Nanobody variants against a polyketide synthase thioesterase domain

The surface covered by this nanobody combined helices and loops from several parts of the target, a polyketide synthase thioesterase domain-containing protein. It included a partly polar region near the N-terminus, a middle stretch rich in methionine and valine, and a small hydrophobic patch near the C-terminus. Nothing was tested at the bench: all structures and binding effects were computed.

Target sequence: MNSTWFRRFTTGAGNGPRLVCFPHAGGSATAYVQLARTLPADFDVLSVQYPGRQDRYREAPFTDLAPLVEAVAEELADVLAAEPGRPYALFGHSMGALVAYETARLLARGELPGPQRLFLSGRGAPLPGAGGHDGLYEDDDVLAEVRRLGGTDQAMLDNPEVLEMVLPALRADYGALATYRWREGEPLTAAVTVLVGDCDPMVSVQEAQTWREHTSGEFALKVFSGGHFYLVDHVGQVAAAVTEGLLAGSASS

Starting nanobody: EVQLVESGGRLVRTGGSLRLSCAASGFTYPFDLMGWFRQAPGKEREVVAAILGYRGPAWHADFVKGRFTISRDNAKNTVYLQMNSLKPEDTAVYYCAAIFHLLSLKADKFEYWGQGTQVTVSS

Computed backbone of the complex, before any changes:
């Protein structure tokens, strides 16, 4: 694999399933290092590195969700074609859940196998006429939302050098979410596991359950104590949920 | 296995200087954030300084600005805390810590911790 779009945190030598992870708005592929190291050693764990962060800092980030999804799907297709019989799943948190969902929809329109399961964390399903973070058009609004979600402290955002480094990707990601419009279509056939914090200011548990209408496959809901970044505090339990979901599809008599 | 190993803590006189080191191993990618925390007897851990792992912008707490400087050596995967103009109130156990997920300065969000190194500043 020679793509700049994926980071592998495992050897990839095992025969276990593949997990492709999608970071949140402003996040980087390294958001999933701890999850990858906690999952069974035979899992192949890849994390998406969006343009505009870390080693891709000098590339312009995407400002619209559809072209981002198309780019990821194209790169993922090359990864899938290299090991065509290997089962895989997608894991996405926040913006990453939406990117993962739309990637699965795009793959369903092609000839490559779809994922066996989606793990959709920290947001509800898209609805007609609803955007992501509606009305977040100004830098100050984006930064206020980032602070409200609890992932980045104000002291970091008050540092001009830190802000210069992180703001372009944040602006682009929230802009893409603000312009995103869900196009109605067939539900996915992949199984779906939804993960959510019980005090997440972005999404209620009831809103997280709306993903049930977006799949005809199995649906499961896992609720954790905490806010929008509950997964930082519960990595073991998140890994257990992922493992359960991936191994359930491989049962034999 | 991720490991953070601090070194360099010792007894120094008021006004003296000291450099702490934190060697990180077990990962090939930079942490999102590495930092130094300290804990004086009977007090909560408090963040002293932090550095973004990939490109190195640094943050310093107001109570150490101008005296302490965090830096890194990517080739050695090592973070340093240069401590100048030391005061008796800087006496504490100093901990190296790291996080992949967030740019948080809150101790409860840091995922990896060293064992700590004692700094004692005599009057």
């Amino acid at each position: 694999m020679n793509s700049t779009w994926f980071r592998r945190f495992t050897t990839g030598a095992g025969n276990g399933p593949r997990l492709v992870c999608f970071p949140h708005a402003g996040g980087s592929a390294t958001a999933y290092v701890q999850l990858a190291r906690t999952l069974p050693a035979d899992f192949d764990v890849l994390s998406v590195q969006y343009p505009g962060r870390q080693d891709r800092y000098r590339e312009a980030p995407f400002t619209d969700l559809a072209p981002l999804v198309e780019a990821v799907a194209e790169e993922l297709a090359d990864v899938l074609a290299a090991e065509p019989g290997r089962p895989y799943a997608l894991f996405g948190h926040s913006m990453g859940a939406l990117v993962a969902y739309e990637t699965a929809r795009l793959l369903a329109r092609g000839e490559l196998p779809g994922p066996q399961r989606l793990f959709l964390s920290g947001r509800g399903a898209p609805l007609p006429g609803a955007g992501g973070h509606d009305g977040l058009y100004e830098d100050d609004d984006v930064l206020a939302e980032v602070r409200r979600l609890g992932g980045t402290d104000q002291a970091m955002l008050d540092n001009p050098e830190v802000l210069e480094m992180v703001l372009p990707a944040l602006r682009a990601d929230y802009g893409a979410l603000a312009t995103y419009r869900w196009r109605e279509g067939e539900p996915l056939t992949a199984a779906v596991t939804v993960l959510v914090g019980d005090c997440d200011p972005m999404v209620s548990v009831q809103e997280a359950q709306t993903w049930r209408e977006h799949t005809s496959g199995e649906f499961a809901l896992k609720v954790f104590s905490g806010g929008h970044f509950y997964l930082v505090d519960h990595v073991g339990q998140v890994a257990a949920a992922v493992t359960e979901g991936l191994l359930a599809g491989s049962a034999s008599s | 296995e991720v490991q953070l190993v601090e070194s360099g803590g010792r007894l120094v006189r008021t006004g003296g200087s000291l450099r702490l080191s934190c060697a990180a191993s077990g990962f090939t990618y930079p942490f999102d954030l590495m930092g130094w925390f300290r804990q004086a007897p009977g007090k909560e851990r408090e963040v002293v300084a932090a550095i973004l792992g990939y490109r190195g912008p640094a943050w310093h707490a107001d109570f150490v600005k101008g005296r302490f400087t965090i830096s890194r050596d990517n080739a050695k995967n090592t973070v340093y805390l240069q401590m100048n103009s030391l005061k008796p109130e800087d006496t504490a156990v100093y901990y190296c810590a790291a996080i992949f997920h967030l740019l948080s300065l809150k101790a409860d969000k840091f995922e990896y911790w060293g064992q700590g190194t004692q700094v004692t500043v005599s009057s």

Residues are numbered sequentially along each chain, without an antibody numbering scheme. Each variant was made from, and compared with, the best design up to that point, called the working design.

Variant 1. Binder leucine 33 to phenylalanine in CDR1 was paired with tyrosine 54 to asparagine in CDR2. Leu33 had only grazed target Met156, while Tyr54 lay against target Gln54 and Asp55 and hydrogen-bonded to the Asp55 backbone. Predicted binding was greatly reduced, and the pair was dropped. The complex could not be modelled reliably. Losing the tyrosine contacts or crowding position 33 may have been responsible, but the two effects could not be separated.

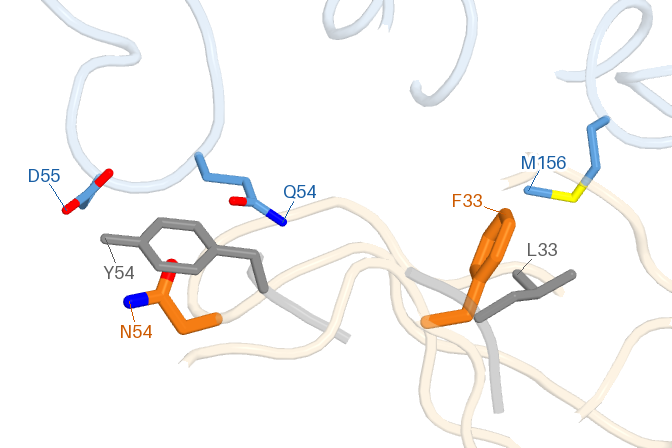
Leucine 33 to phenylalanine and tyrosine 54 to asparagine, with old side chains in gray, new ones in orange, and target Gln54, Asp55 and Met156 in blue. The close-ups each come from a single predicted structure, whose polar contacts are dashed; the discussion ignores those that don't recur across predictions.

Variant 2. Leucine 105 to alanine changed a CDR3 residue that rested on target Asp153 and Met156 and hydrogen-bonded to Asp153 through its backbone. The variant was predicted to bind more weakly and was set aside. The nanobody adopted a different pose, with Ala105 against target Phe229, suggesting that the leucine had helped hold the loop in position.

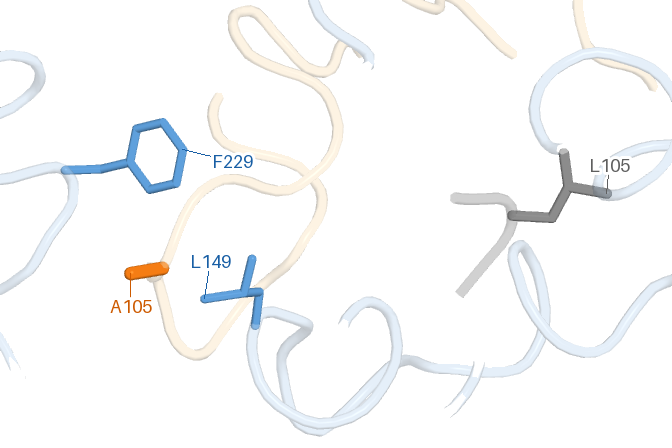
Leucine 105 to alanine, with the old binder overlaid on the new pose beside target Leu149 and Phe229.

Variant 3. The mutation was leucine 103 to asparagine in CDR3. Leu103 sat against target Thr152 and formed backbone-to-backbone hydrogen bonds with Gly151 and Asp153 on either side. Predicted affinity decreased sharply, so leucine stayed. No dependable pose emerged from which to read new contacts, though a polar amide was plausibly a poor substitute for nonpolar packing here.

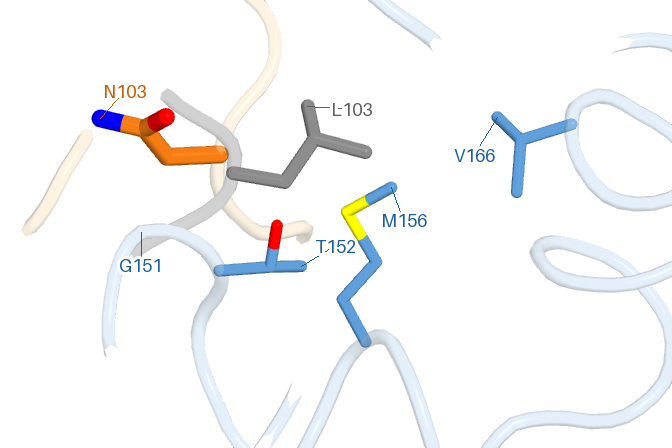
Leucine 103 to asparagine, near target Gly151, Thr152, Met156 and Val166.

Variant 4. Leucine 103 to glycine removed the same binder side chain from its place against target Thr152. This was predicted to be severely damaging and was not kept. Gly103 retained the backbone bond to target Asp153 but not to Gly151. Elsewhere, binder Arg55 lost its packing against target Met165, and binder Trp59 came away from target Ala155 and Met156. Both substitutions suggested that the leucine's hydrophobic bulk anchored the loop, perhaps supporting neighbouring contacts too.

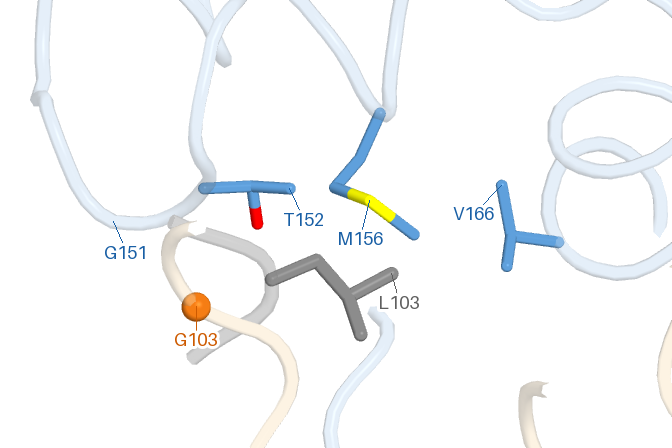
Leucine 103 to glycine, with target Gly151, Thr152, Met156 and Val166.

Variant 5. Phenylalanine 100 to tyrosine added a hydroxyl to a CDR3 ring lying across target Thr30 and Val33. The variant was predicted to bind more tightly and became the working design. Tyr100 touched the same two residues, so the contacts did not explain the gain. A ring with a polar tip may simply have suited this partly polar surface.

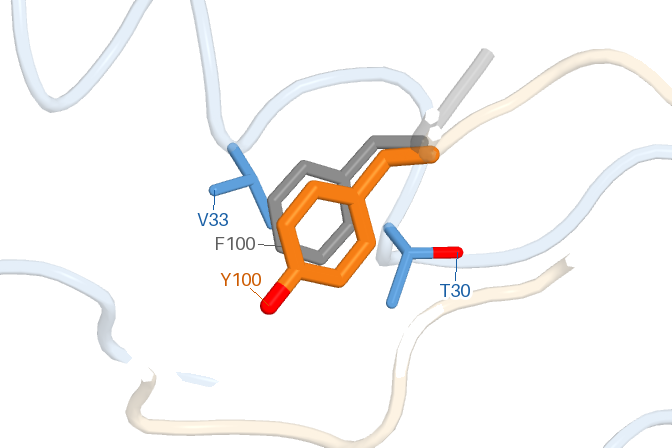
Phenylalanine 100 to tyrosine, beside target Thr30 and Val33.

Variant 6. In CDR3, leucine 102 to tyrosine altered a residue nestled against target Gly151, Phe229 and Val232. The predicted effect was negative, and leucine was retained. Tyr102 reached the same partners, but binder Arg55 lost its packing against target Met165, and binder Leu103 lost its backbone bond to target Gly151. The larger, more polar ring probably fitted this hydrophobic patch less comfortably.

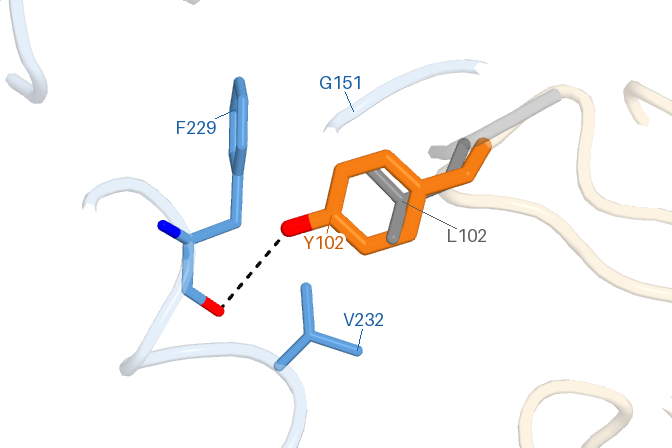
Leucine 102 to tyrosine, with target Gly151, Phe229 and Val232.

Variant 7. Tyrosine 112 to asparagine changed the end of CDR3, where the tyrosine made only glancing contact with target Gln34 and Arg37. Predicted binding was reduced, and the working design stood. Asn112 still brushed Gln34, and binder Tyr29 gained a hydrogen bond to target Gln49. These contacts offered little explanation, although the aromatic ring might have supported the loop's shape.

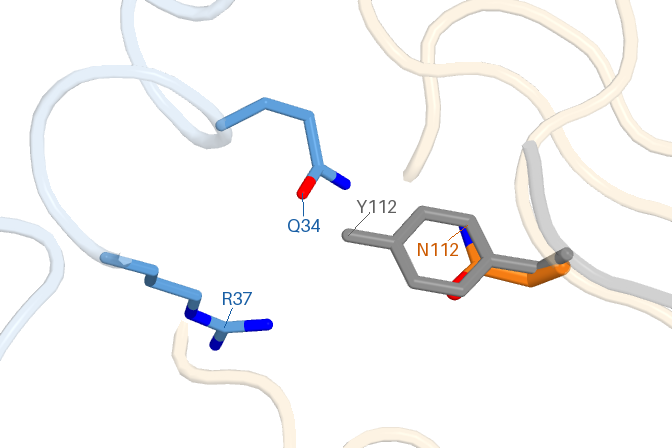
Tyrosine 112 to asparagine, near target Gln34 and Arg37.

Variant 8. Histidine 101 to glycine removed a CDR3 side chain that leaned on target Ala31 and Val232. Predicted affinity increased, and Gly101 joined Tyr100 in the working design. The glycine only skimmed target Thr30 and Ala31. Binder Tyr29 gained a hydrogen bond to the backbone of target Arg8, while binder Leu103 lost its bond to target Gly151, which was apparently dispensable. Less bulk or greater backbone freedom may have let the nanobody settle more favorably.

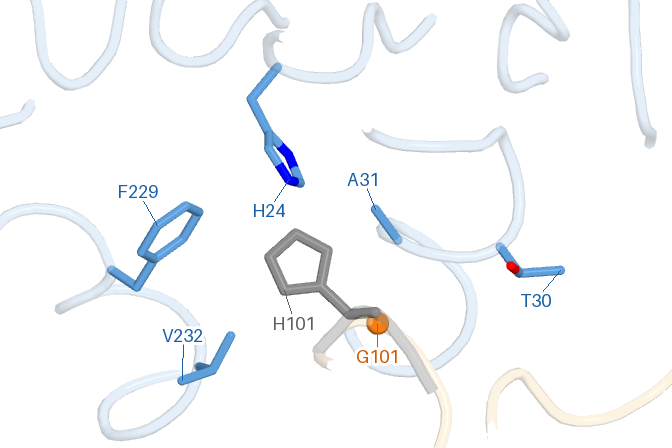
Histidine 101 to glycine, among target His24, Thr30, Ala31, Phe229 and Val232.

Variant 9. Proline 57 to serine involved a CDR2 residue resting on a target helix at Glu161, Val162 and Met165. Predicted binding was essentially unchanged, so proline remained. Ser57 kept the packing against Glu161 and Val162, lost that against Met165, and hydrogen-bonded to the Glu161 backbone. The new polar contact may have offset the lost hydrophobic one.

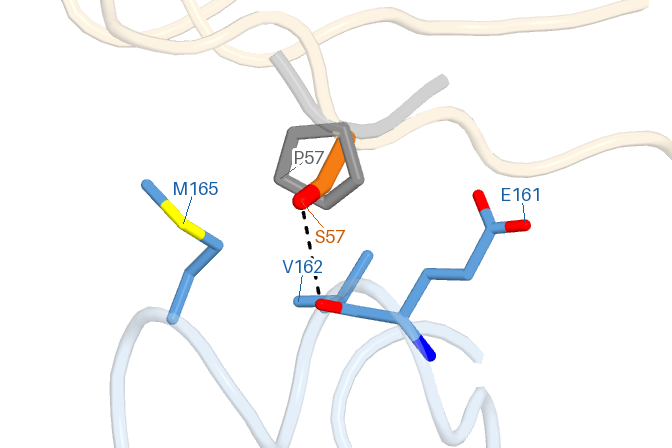
Proline 57 to serine, alongside target Glu161, Val162 and Met165.

Variant 10. Lysine 106 to asparagine neutralized a CDR3 residue that formed a salt bridge with target Asp153. The mutation was predicted to be tolerated, with no clear gain, and was not carried forward. Asn106 made only faint contact with Asp153. The bridge probably contributed little overall, as is common when water competes for charged groups.

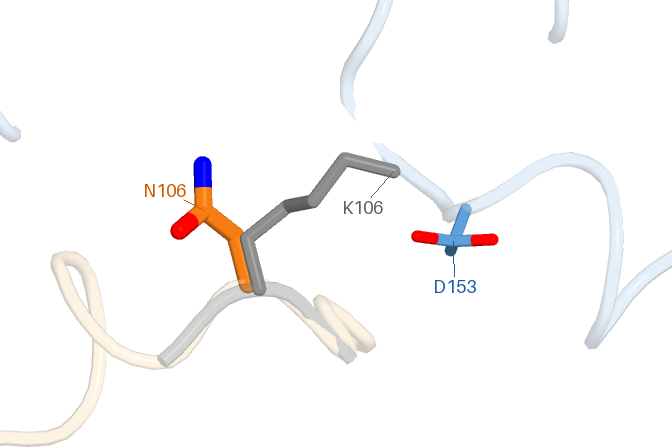
Lysine 106 to asparagine, next to target Asp153.

Variant 11. Leucine 102 to asparagine placed an amide where the binder's leucine met target Gly151, Phe229 and Val232. This variant was predicted to bind more weakly and was discarded. Asn102 scarcely reached Gly151 and Val232 and no longer contacted Phe229. Taken with the tyrosine result, this pointed to a preference for a medium-sized nonpolar side chain.

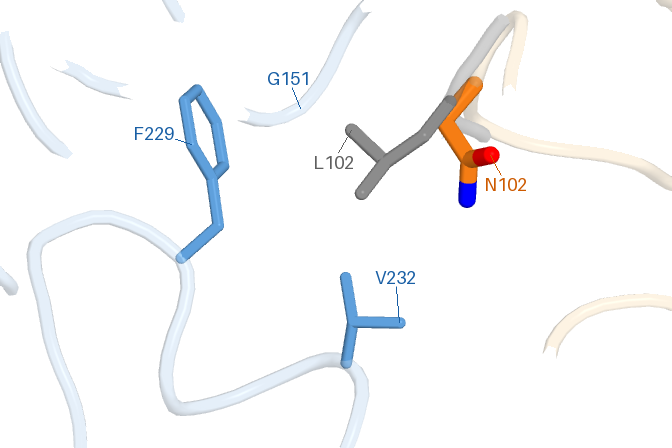
Leucine 102 to asparagine, with target Gly151, Phe229 and Val232.

Variant 12. Glycine 56 to asparagine in CDR2 came together with glutamate 111 to aspartate in CDR3. Gly56 lightly touched target Met165, and Glu111 lay against target Gln34. Predicted binding was improved, and both mutations entered the working design. Asn56 had no consistent target contact, Asp111 stayed against Gln34, and binder Trp59 lost a hydrogen bond to the backbone of target Ala155. These changes did not account for the improvement, and neither mutation could be credited alone.

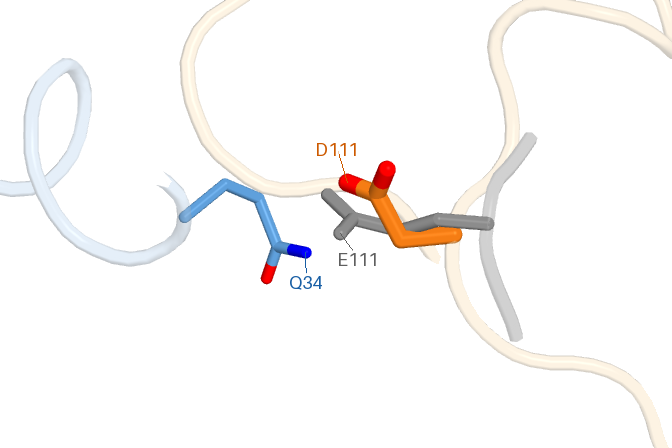
Glutamate 111 to aspartate, beside target Gln34.

Variant 13. Tyrosine 29 to phenylalanine took the hydroxyl from a CDR1 residue that lay against target Arg7 and Phe9 and hydrogen-bonded to the backbone of target Arg8. The predicted effect was about neutral, and tyrosine was kept. Phe29 preserved the packing without the hydrogen bond, implying that the ring mattered more than its hydroxyl.

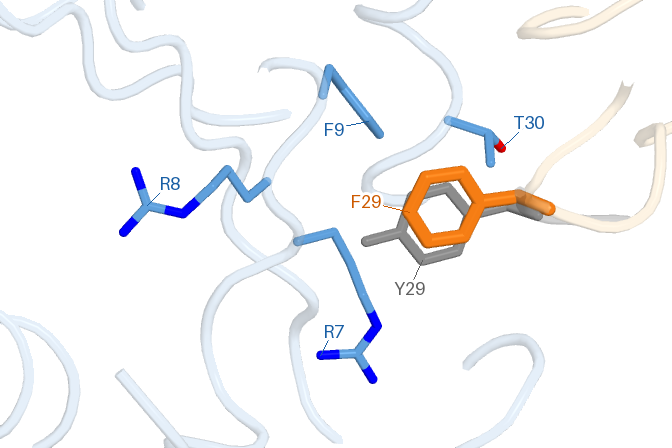
Tyrosine 29 to phenylalanine, near target Arg7, Arg8, Phe9 and Thr30.

Variant 14. Two CDR3 mutations were combined, glycine 101 to leucine and tyrosine 112 to histidine. Gly101 had minimal contact with target Thr30 and Ala31, while Tyr112 by now both packed against and hydrogen-bonded to target Gln34. The pair was predicted to be damaging and was not adopted. Leu101 rested on target Ala31 and Val232, as His101 once had, and binder Leu103 regained its backbone bond to target Gly151. His112 kept the hydrogen bond to Gln34 but lost the packing. Earlier variants made both bulk at 101 and loss of Tyr112 plausible causes.

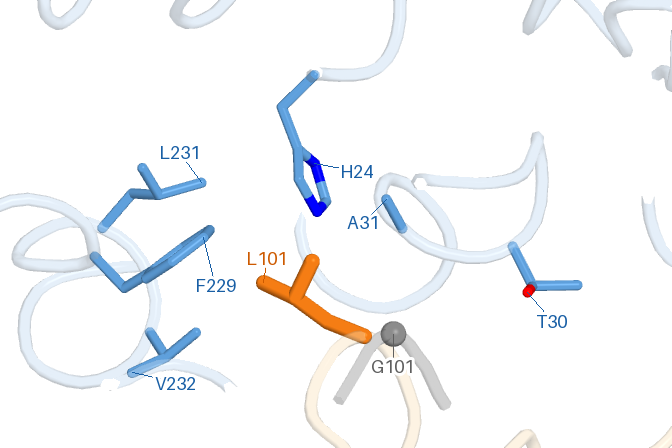
Glycine 101 to leucine, among target His24, Thr30, Ala31, Phe229, Leu231 and Val232.

The best design overall was variant 12, which carried glycine 56 to asparagine, phenylalanine 100 to tyrosine, histidine 101 to glycine and glutamate 111 to aspartate. It was predicted to bind much more tightly than the starting nanobody, and its interface was modelled with confidence.

Final nanobody: EVQLVESGGRLVRTGGSLRLSCAASGFTYPFDLMGWFRQAPGKEREVVAAILGYRNPAWHADFVKGRFTISRDNAKNTVYLQMNSLKPEDTAVYYCAAIYGLLSLKADKFDYWGQGTQVTVSS

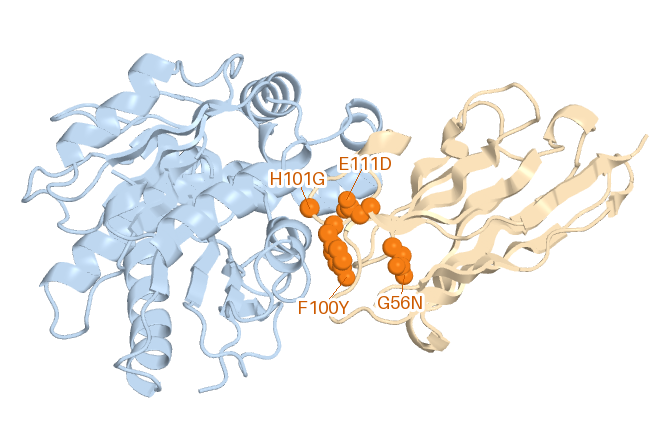
The whole final complex, with the target in pale blue, the binder in pale orange, and side chains that differ from the start as orange spheres.

For this target, the predictions favored a hydrophobic CDR3 core of three leucines: Leu102 against target Gly151, Phe229 and Val232, Leu103 against target Thr152 with a backbone bond to Asp153, and Leu105 against target Asp153 and Met156. Around it they favored tyrosine at binder position 100, glycine at 101 and tyrosine at 112, with Asn56 and Asp111 supported only as a pair.

Binder Leu52 and Trp59 covered the target's methionine-rich stretch, binder Asp32 hydrogen-bonded to target Thr30 and Gln54, and binder Lys109 paired with target Asp233, though none of these was varied. The binder had latitude for tyrosine or phenylalanine at 29, proline or serine at 57, and lysine or asparagine at 106. The predictions argued against shrinking Leu103 or Leu105, putting asparagine at 102, 103 or 112, putting tyrosine at 102, or combining Phe33 with Asn54.